How does a small helical protein grip a surface where greasy side chains lie among charged ones? The target, a D-alanyl carrier protein from Verrucomicrobiota, poses this problem with a helix and neighbouring loops that mix isoleucine, valine and methionine with acids and bases. Every structure and outcome here is computed; nothing is measured in an assay.

Target sequence: MSTSFSEKVLQLVASVAETDEVRTNLDLPLYDNQLFDSIRTVELMIRIEEEFGLKISPAEFERENWLTPRKIIADLERRLQVKV

Starting binder: SNFLEDAERRAAAVGILWAIHEYLTENGESPEEVVEILREIAREFPDDPDIQRLIRLLLRKIERQQ

Folding the sequences together gives this model.
């Protein structure tokens, strides 16, 4: 029927990080492995807003919540529940 | 230029690109000056594929609003 929320998030993360490894290793350290940096973080914020309508301001951003694909999914699930 | 100056220029560009994103989200039209700023940043970072990709994303958003 439809791609799950977590699958949609992983597609965006894989696209931004330019690797499919994020799909098989949800605990992959994104910043420590140089897969993410400040501009890729901003790109993901923009694409999340356009895909899901979730506004993530840089003032509210905590990198600790985006260190791995699993943490990104959990952060976005939390934001969706509050938005609802 | 040295590494620190390059990192500072890159960080400033990212801040400008975020501000443009916020502007486009809040407004349905963009002045020609916004497009020129995007193109200027593209010329300043010709070998940075991440900056180029972000600029293309914003330019496509502008085109959809037209």
């Amino acid at each position: 029927m439809s791609t799950s929320f977590s699958e949609k998030v992983l597609q965006l993360v894989a696209s931004v990080a330019e690797t499919d490894e994020v799909r098989t290793n949800l605990d992959l350290p994104l910043y420590d492995n140089q897969l993410f940096d400040s501009i890729r973080t901003v790109e993901l914020m923009i694409r999340i807003e356009e895909e899901f309508g979730l506004k993530i301001s840089p003032a509210e951003f905590e990198r600790e919540n985006w260190l791995t694909p699993r943490k990104i999914i959990a952060d976005l699930e939390r934001r969706l529940q509050v938005k609802v | 230029s040295n590494f620190l100056e390059d990192a500072e220029r890159r960080a400033a560009a990212v801040g400008i690109l975020w501000a443009i994103h916020e502007y486009l989200t809040e407004n349905g039209e963009s002045p020609e000056e916004v497009v020129e700023i995007l193109r200027e940043i593209a010329r300043e970072f010709p070998d940075d594929p991440d900056i180029q990709r972000l600029i293309r994303l914003l330019l496509r958003k502008i085109e959809r609003q037209q």

Each mutant carries substitutions in the binder and is compared with the parent sequence, the best design so far.

Is the mutant with Arg10 to Gln and Ile51 to Trp a stronger predicted binder than the parent sequence, or a weaker one?

Prediction: Much weaker. Arg10, in the binder's first helix, pairs with target Asp37 and rests on target Ile39; neutral glutamine only grazes target Ser38. In the third helix, Trp51 keeps isoleucine's contact with Ile39. Either substitution could be responsible.

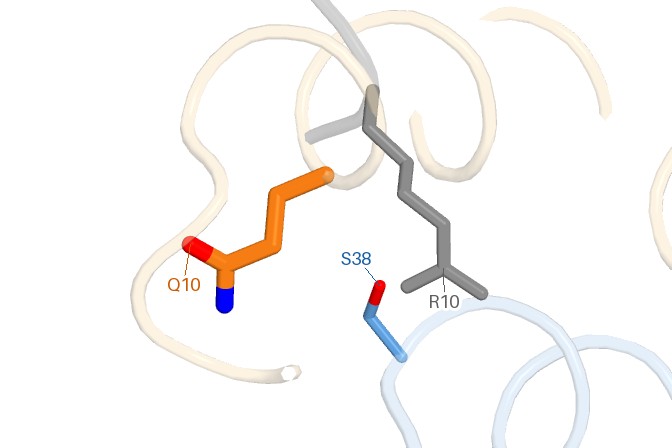
Arg10 to Gln near target Ser38, old binder overlaid on the new pose, with the old side chain gray, the new orange and the target blue. Throughout, dashed lines are the polar contacts of just the one model drawn; the text follows the consensus of the predictions, so the two can differ.

Would Arg10 to Trp be expected to mature affinity?

Prediction: No, it erodes affinity. Tryptophan gives up target Asp37 and Ile39 for Ser38. The binder shifts, and although its Arg9 takes over the salt bridge, its Val14 leaves target Ile39 and Val42. The ring may disturb the helix's seating.

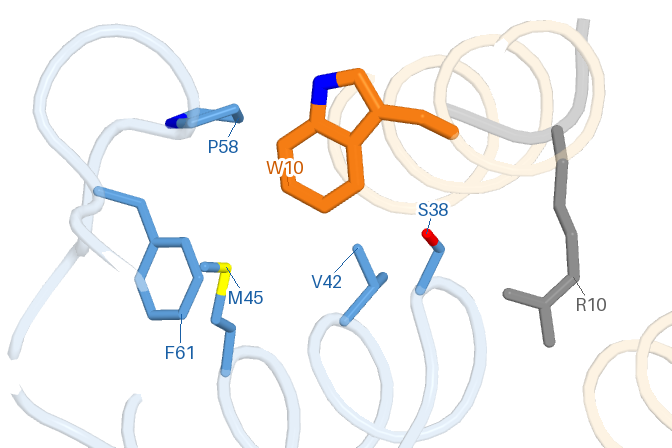
Arg10 to Trp, old binder overlaid on the new pose, with target Ser38, Val42 and Met45.

Are Glu22 to Phe and Arg53 to His together enhancing, neutral or detrimental for modelled affinity?

Prediction: Strongly detrimental. Phe22 lies against target Lys55, Ile56 and Ser57, where glutamate only brushes Lys55. But Arg53's salt bridges to target Glu18 and Glu43, and its bond to the Val16 backbone, dwindle to a hydrogen bond with Glu43. Losing charge beside these acids plausibly hurts, though neither substitution is isolated.

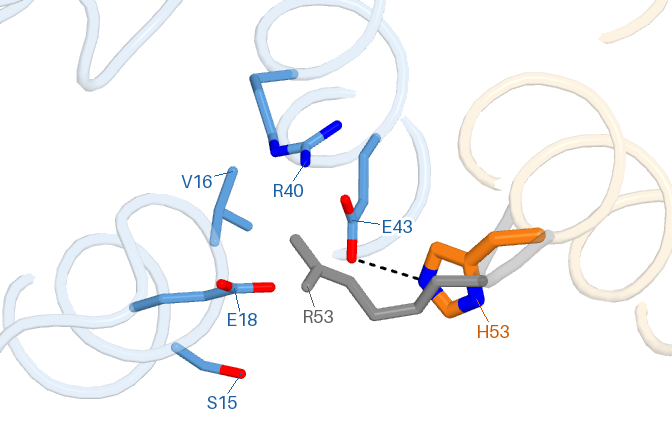
Arg53 to His, with target Val16, Glu18, Arg40 and Glu43.

Is Leu57 to Met with Lys61 to Phe a predicted gain or loss for binding?

Prediction: Seemingly a loss. Met57 keeps leucine's contacts with target Ile46 and Arg47 and adds Glu43. Phe61 trades a salt bridge with target Glu50 for contact with Glu49, perhaps a poor partner for a nonpolar ring. The pose also shifts, so the cause is uncertain.

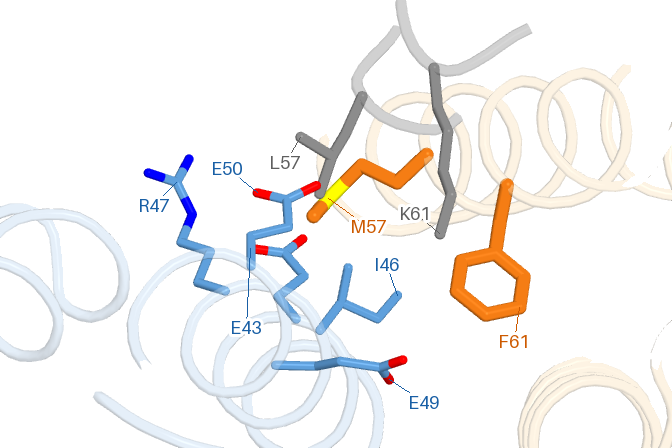
Leu57 to Met and Lys61 to Phe, with target Glu43, Ile46, Arg47, Glu49 and Glu50.

Does Leu54 to Tyr make a stronger or weaker predicted binder?

Prediction: A far weaker one. Leu54, in the third helix, nestles against target Ile39 and Glu43. With tyrosine, no reliable placement of the binder emerges, suggesting too little room for the ring.

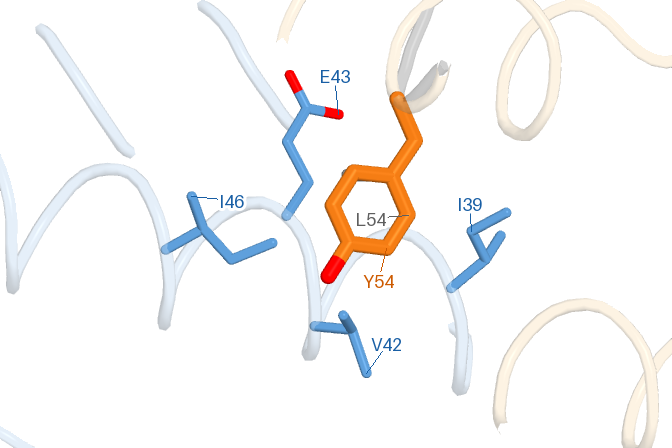
Leu54 to Tyr, overlaid on the parent's pose, with target Ile39, Val42, Glu43 and Ile46.

Should Arg10 to Lys with Leu57 to Glu mature affinity in the model?

Prediction: No, it erodes affinity severely, and the complex is too uncertain to read. Lysine preserves the charge that faces target Asp37, whereas glutamate puts a charge where leucine covers target Ile46. The latter looks costlier, but the two are not separated.

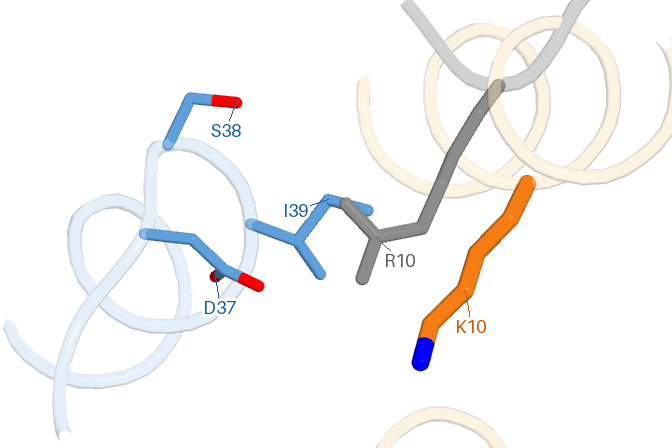
Arg10 to Lys, with target Asp37, Ser38 and Ile39.

How should the computed effect of Leu54 to Met be classified: enhancing, neutral or detrimental?

Prediction: Detrimental. Methionine keeps target Glu43 but loses Ile39, as do the binder's Asp50 and Ile51. A branched side chain may hold this cluster together better than a long, flexible one.

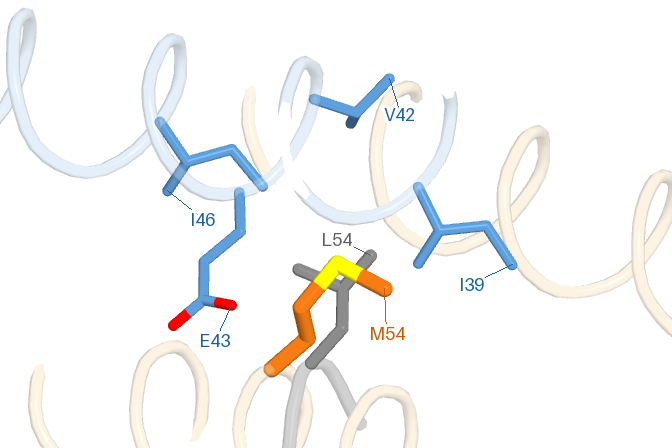
Leu54 to Met, with target Ile39, Val42, Glu43 and Ile46.

Would you call Glu22 to Tyr with Arg64 to His a predicted gain or loss?

Prediction: Seemingly a heavy loss. Glu22 only skims target Lys55, while Arg64 pairs with target Glu50, a role that shorter, mostly neutral histidine would fill poorly. The mutant has no dependable pose to reveal which substitution matters.

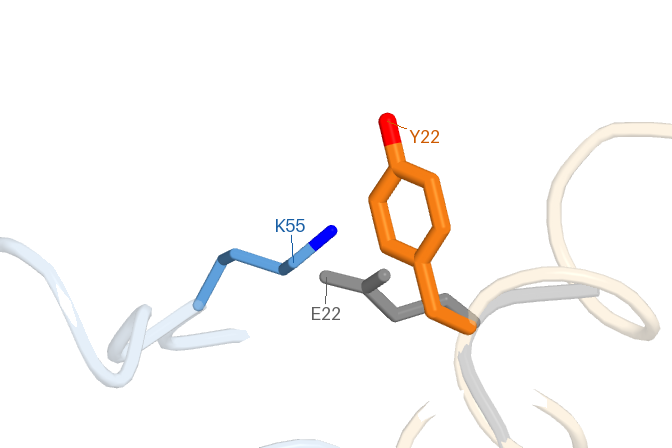
Glu22 to Tyr, overlaid on the parent's pose, with target Lys55.

Which describes the mutant with Leu57 to Phe and Lys61 to Glu: a stronger or weaker modelled binder?

Prediction: Much weaker, with no convincing docked structure. Phenylalanine may crowd target Ile46 and Arg47, which leucine touches, and glutamate may repel target Glu50, which lysine attracts.

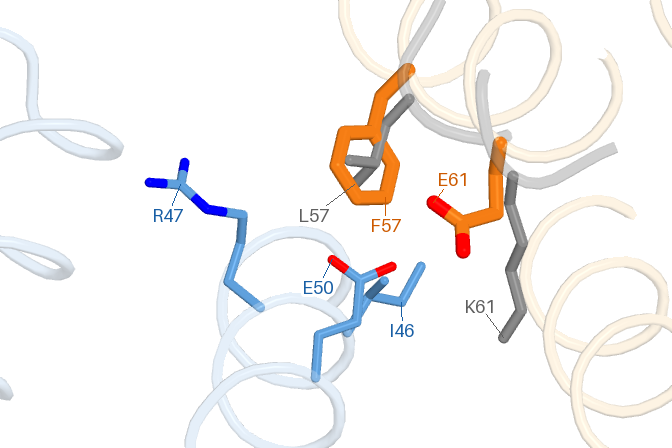
Leu57 to Phe and Lys61 to Glu, with target Ile46, Arg47 and Glu50.

Would His21 to Leu count as affinity-maturing in the model?

Prediction: Yes, by a wide margin. His21, in the first helix, touches target Ile46 and hydrogen-bonds to Glu49. Leucine instead settles among target Val42, Met45, Ile46 and Pro58, and covering this nonpolar patch probably explains the gain. The binder shifts and its Arg10 lets go of target Asp37, so that salt bridge is dispensable here. This mutant becomes the parent sequence.

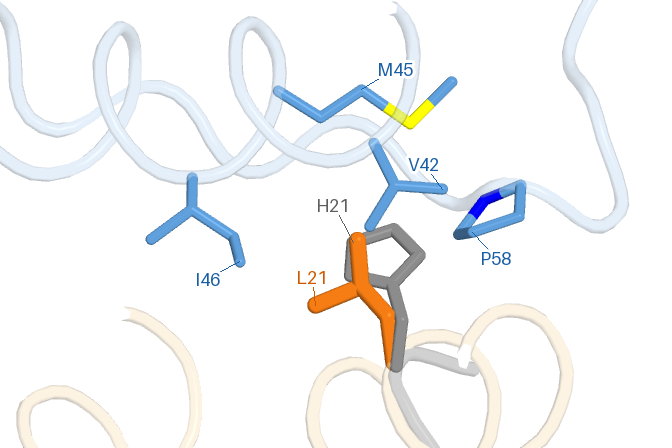
His21 to Leu, old binder overlaid on the new pose, with target Val42, Met45, Ile46 and Pro58.

Is Asp6 to Ala with Val35 to Ile enhancing, neutral or detrimental for predicted affinity?

Prediction: Neutral. These positions, in the first and second helices, make no lasting contact with the target before or after. The parent sequence stays.

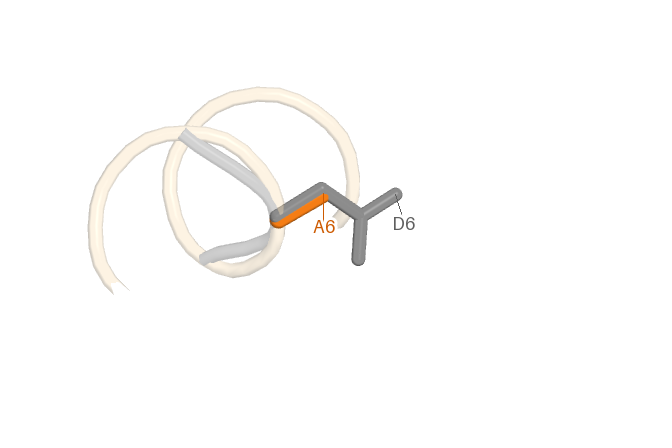
Asp6 to Ala, with no target residue near enough to draw.

Do Arg10 to Trp and Leu54 to Val amount to a computed gain or loss?

Prediction: Seemingly a large loss. In the parent, Arg10 just brushes target Ile39, and Leu54 sits on Ile39 and Val42. The mutant cannot be placed with confidence. Trp10 is suspect, having hurt alone, but valine's share is unresolved.

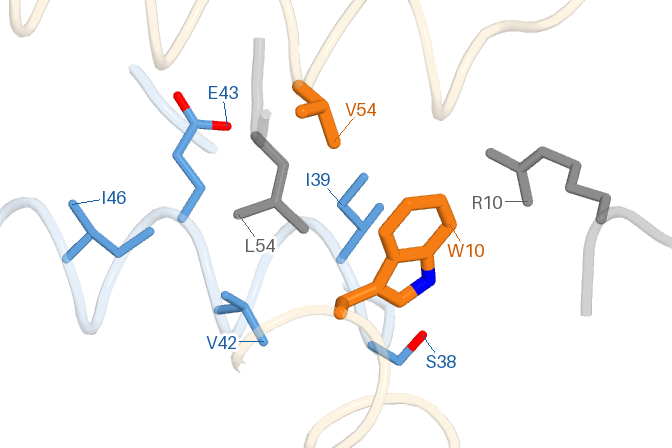
Leu54 to Val and Arg10 to Trp, with target Ser38, Ile39, Val42, Glu43 and Ile46.

Is the mutant with Leu21 to Ile and Leu57 to Ala predicted to bind more strongly or more weakly?

Prediction: More weakly. Ile21 keeps target Val42, Ile46 and Pro58 but misses Met45. Ala57 keeps Ile46 but falls short of target Glu43 and Arg47. Both thin the packing, so both may contribute.

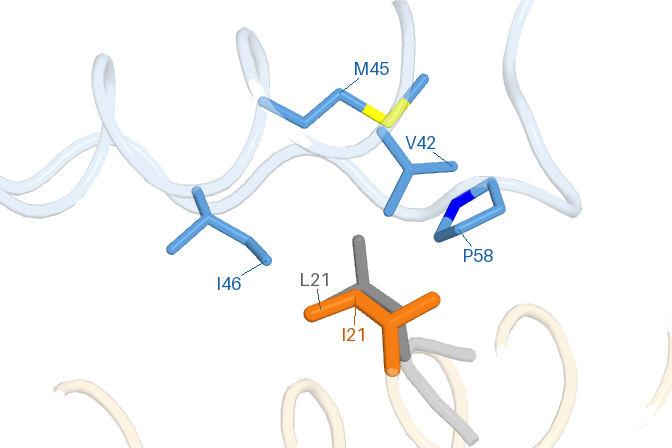
Leu21 to Ile, with target Val42, Met45, Ile46 and Pro58.

Would Arg10 to Ala with Glu22 to Lys mature predicted affinity?

Prediction: No, it erodes affinity sharply. Ala10 loses a marginal contact with target Ile39. Lys22 still lies on target Pro58 and Ala59 but lacks glutamate's hydrogen bond to the Ala59 backbone. Lysine cannot accept such a bond, which may matter, though these small contact changes hardly explain so large a drop.

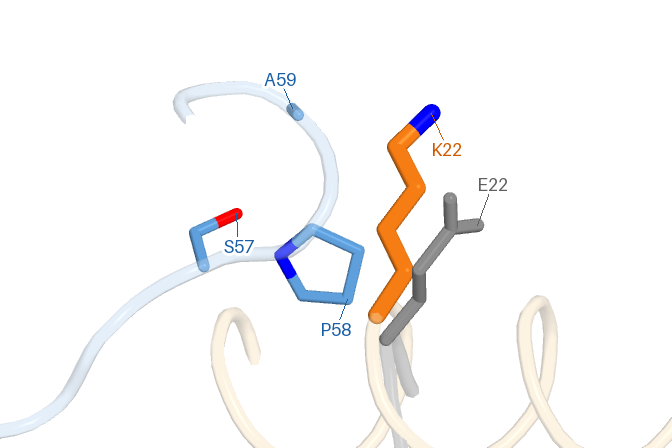
Glu22 to Lys, with target Ser57, Pro58 and Ala59.

Classify the modelled effect of Trp18 to Gln with Leu54 to Val: enhancing, neutral or detrimental?

Prediction: Enhancing. Trp18, in the first helix, spreads over target Ser38, Thr41, Val42, Pro58 and Phe61; glutamine touches only Val42. Val54 keeps target Ile39 and Val42 and adds Glu43. Smaller side chains may let both helices seat better, but neither substitution earns the credit alone. This mutant becomes the parent sequence.

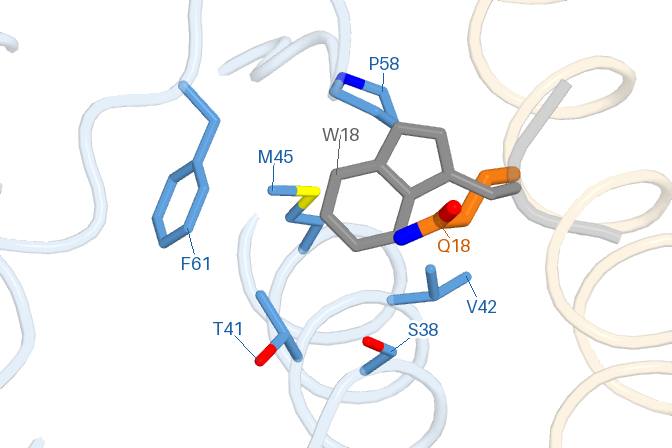
Trp18 to Gln, with target Ser38, Thr41, Val42, Pro58 and Phe61.

Is Leu21 to Ile on its own a predicted gain or loss?

Prediction: Seemingly a loss. Isoleucine gains target Val42 but again misses Met45, and the binder's Glu22 slips off target Pro58 and Ala59. Leucine, branching farther from the backbone, apparently fits better.

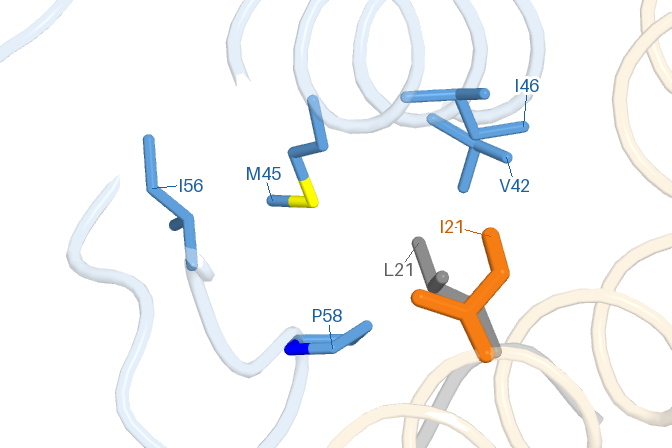
Leu21 to Ile, with target Val42, Met45, Ile46, Ile56 and Pro58.

The best design carries His21 to Leu, Trp18 to Gln and Leu54 to Val. It has a confidently modelled interface and is predicted to bind far better than the starting binder.

Best design: SNFLEDAERRAAAVGILQAILEYLTENGESPEEVVEILREIAREFPDDPDIQRVIRLLLRKIERQQ

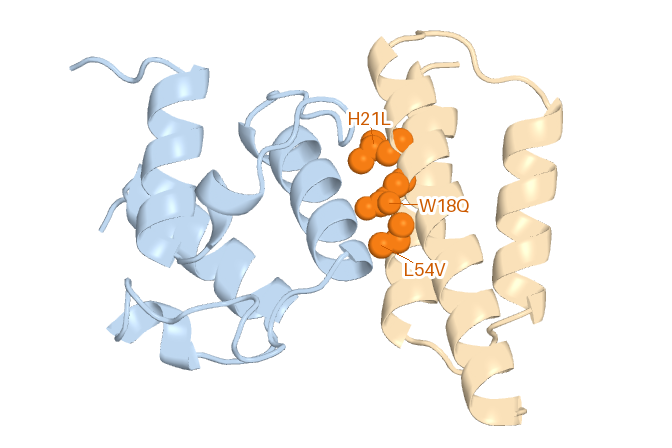
The final complex, target pale blue and binder pale orange, with side chains that differ from the start as orange spheres.

For this target, the predictions favor a closely fitted aliphatic core. Binder position 21 does best with leucine, against target Met45, Ile46 and Pro58. The binder's Val14, Ile51 and Val54 surround target Ile39, while its Leu57 and Leu58 cover Ile46. Position 54 suits a compact, branched side chain, with valine favored in combination with Gln18.

Around that core, the favored design keeps polar partners: binder Arg53 for target Glu18 and Glu43, Asp50 for target Arg40, Arg60 and Lys61 for target Glu50 and Glu49, and Glu22 for the target's Ala59 backbone. These roles are less certain, since none is tested alone.

The predictions disfavor tryptophan at binder position 10, histidine or isoleucine at 21, and tyrosine or methionine at 54. Replacing Glu22, Arg53, Leu57 or Lys61 also fares poorly, though only in paired substitutions.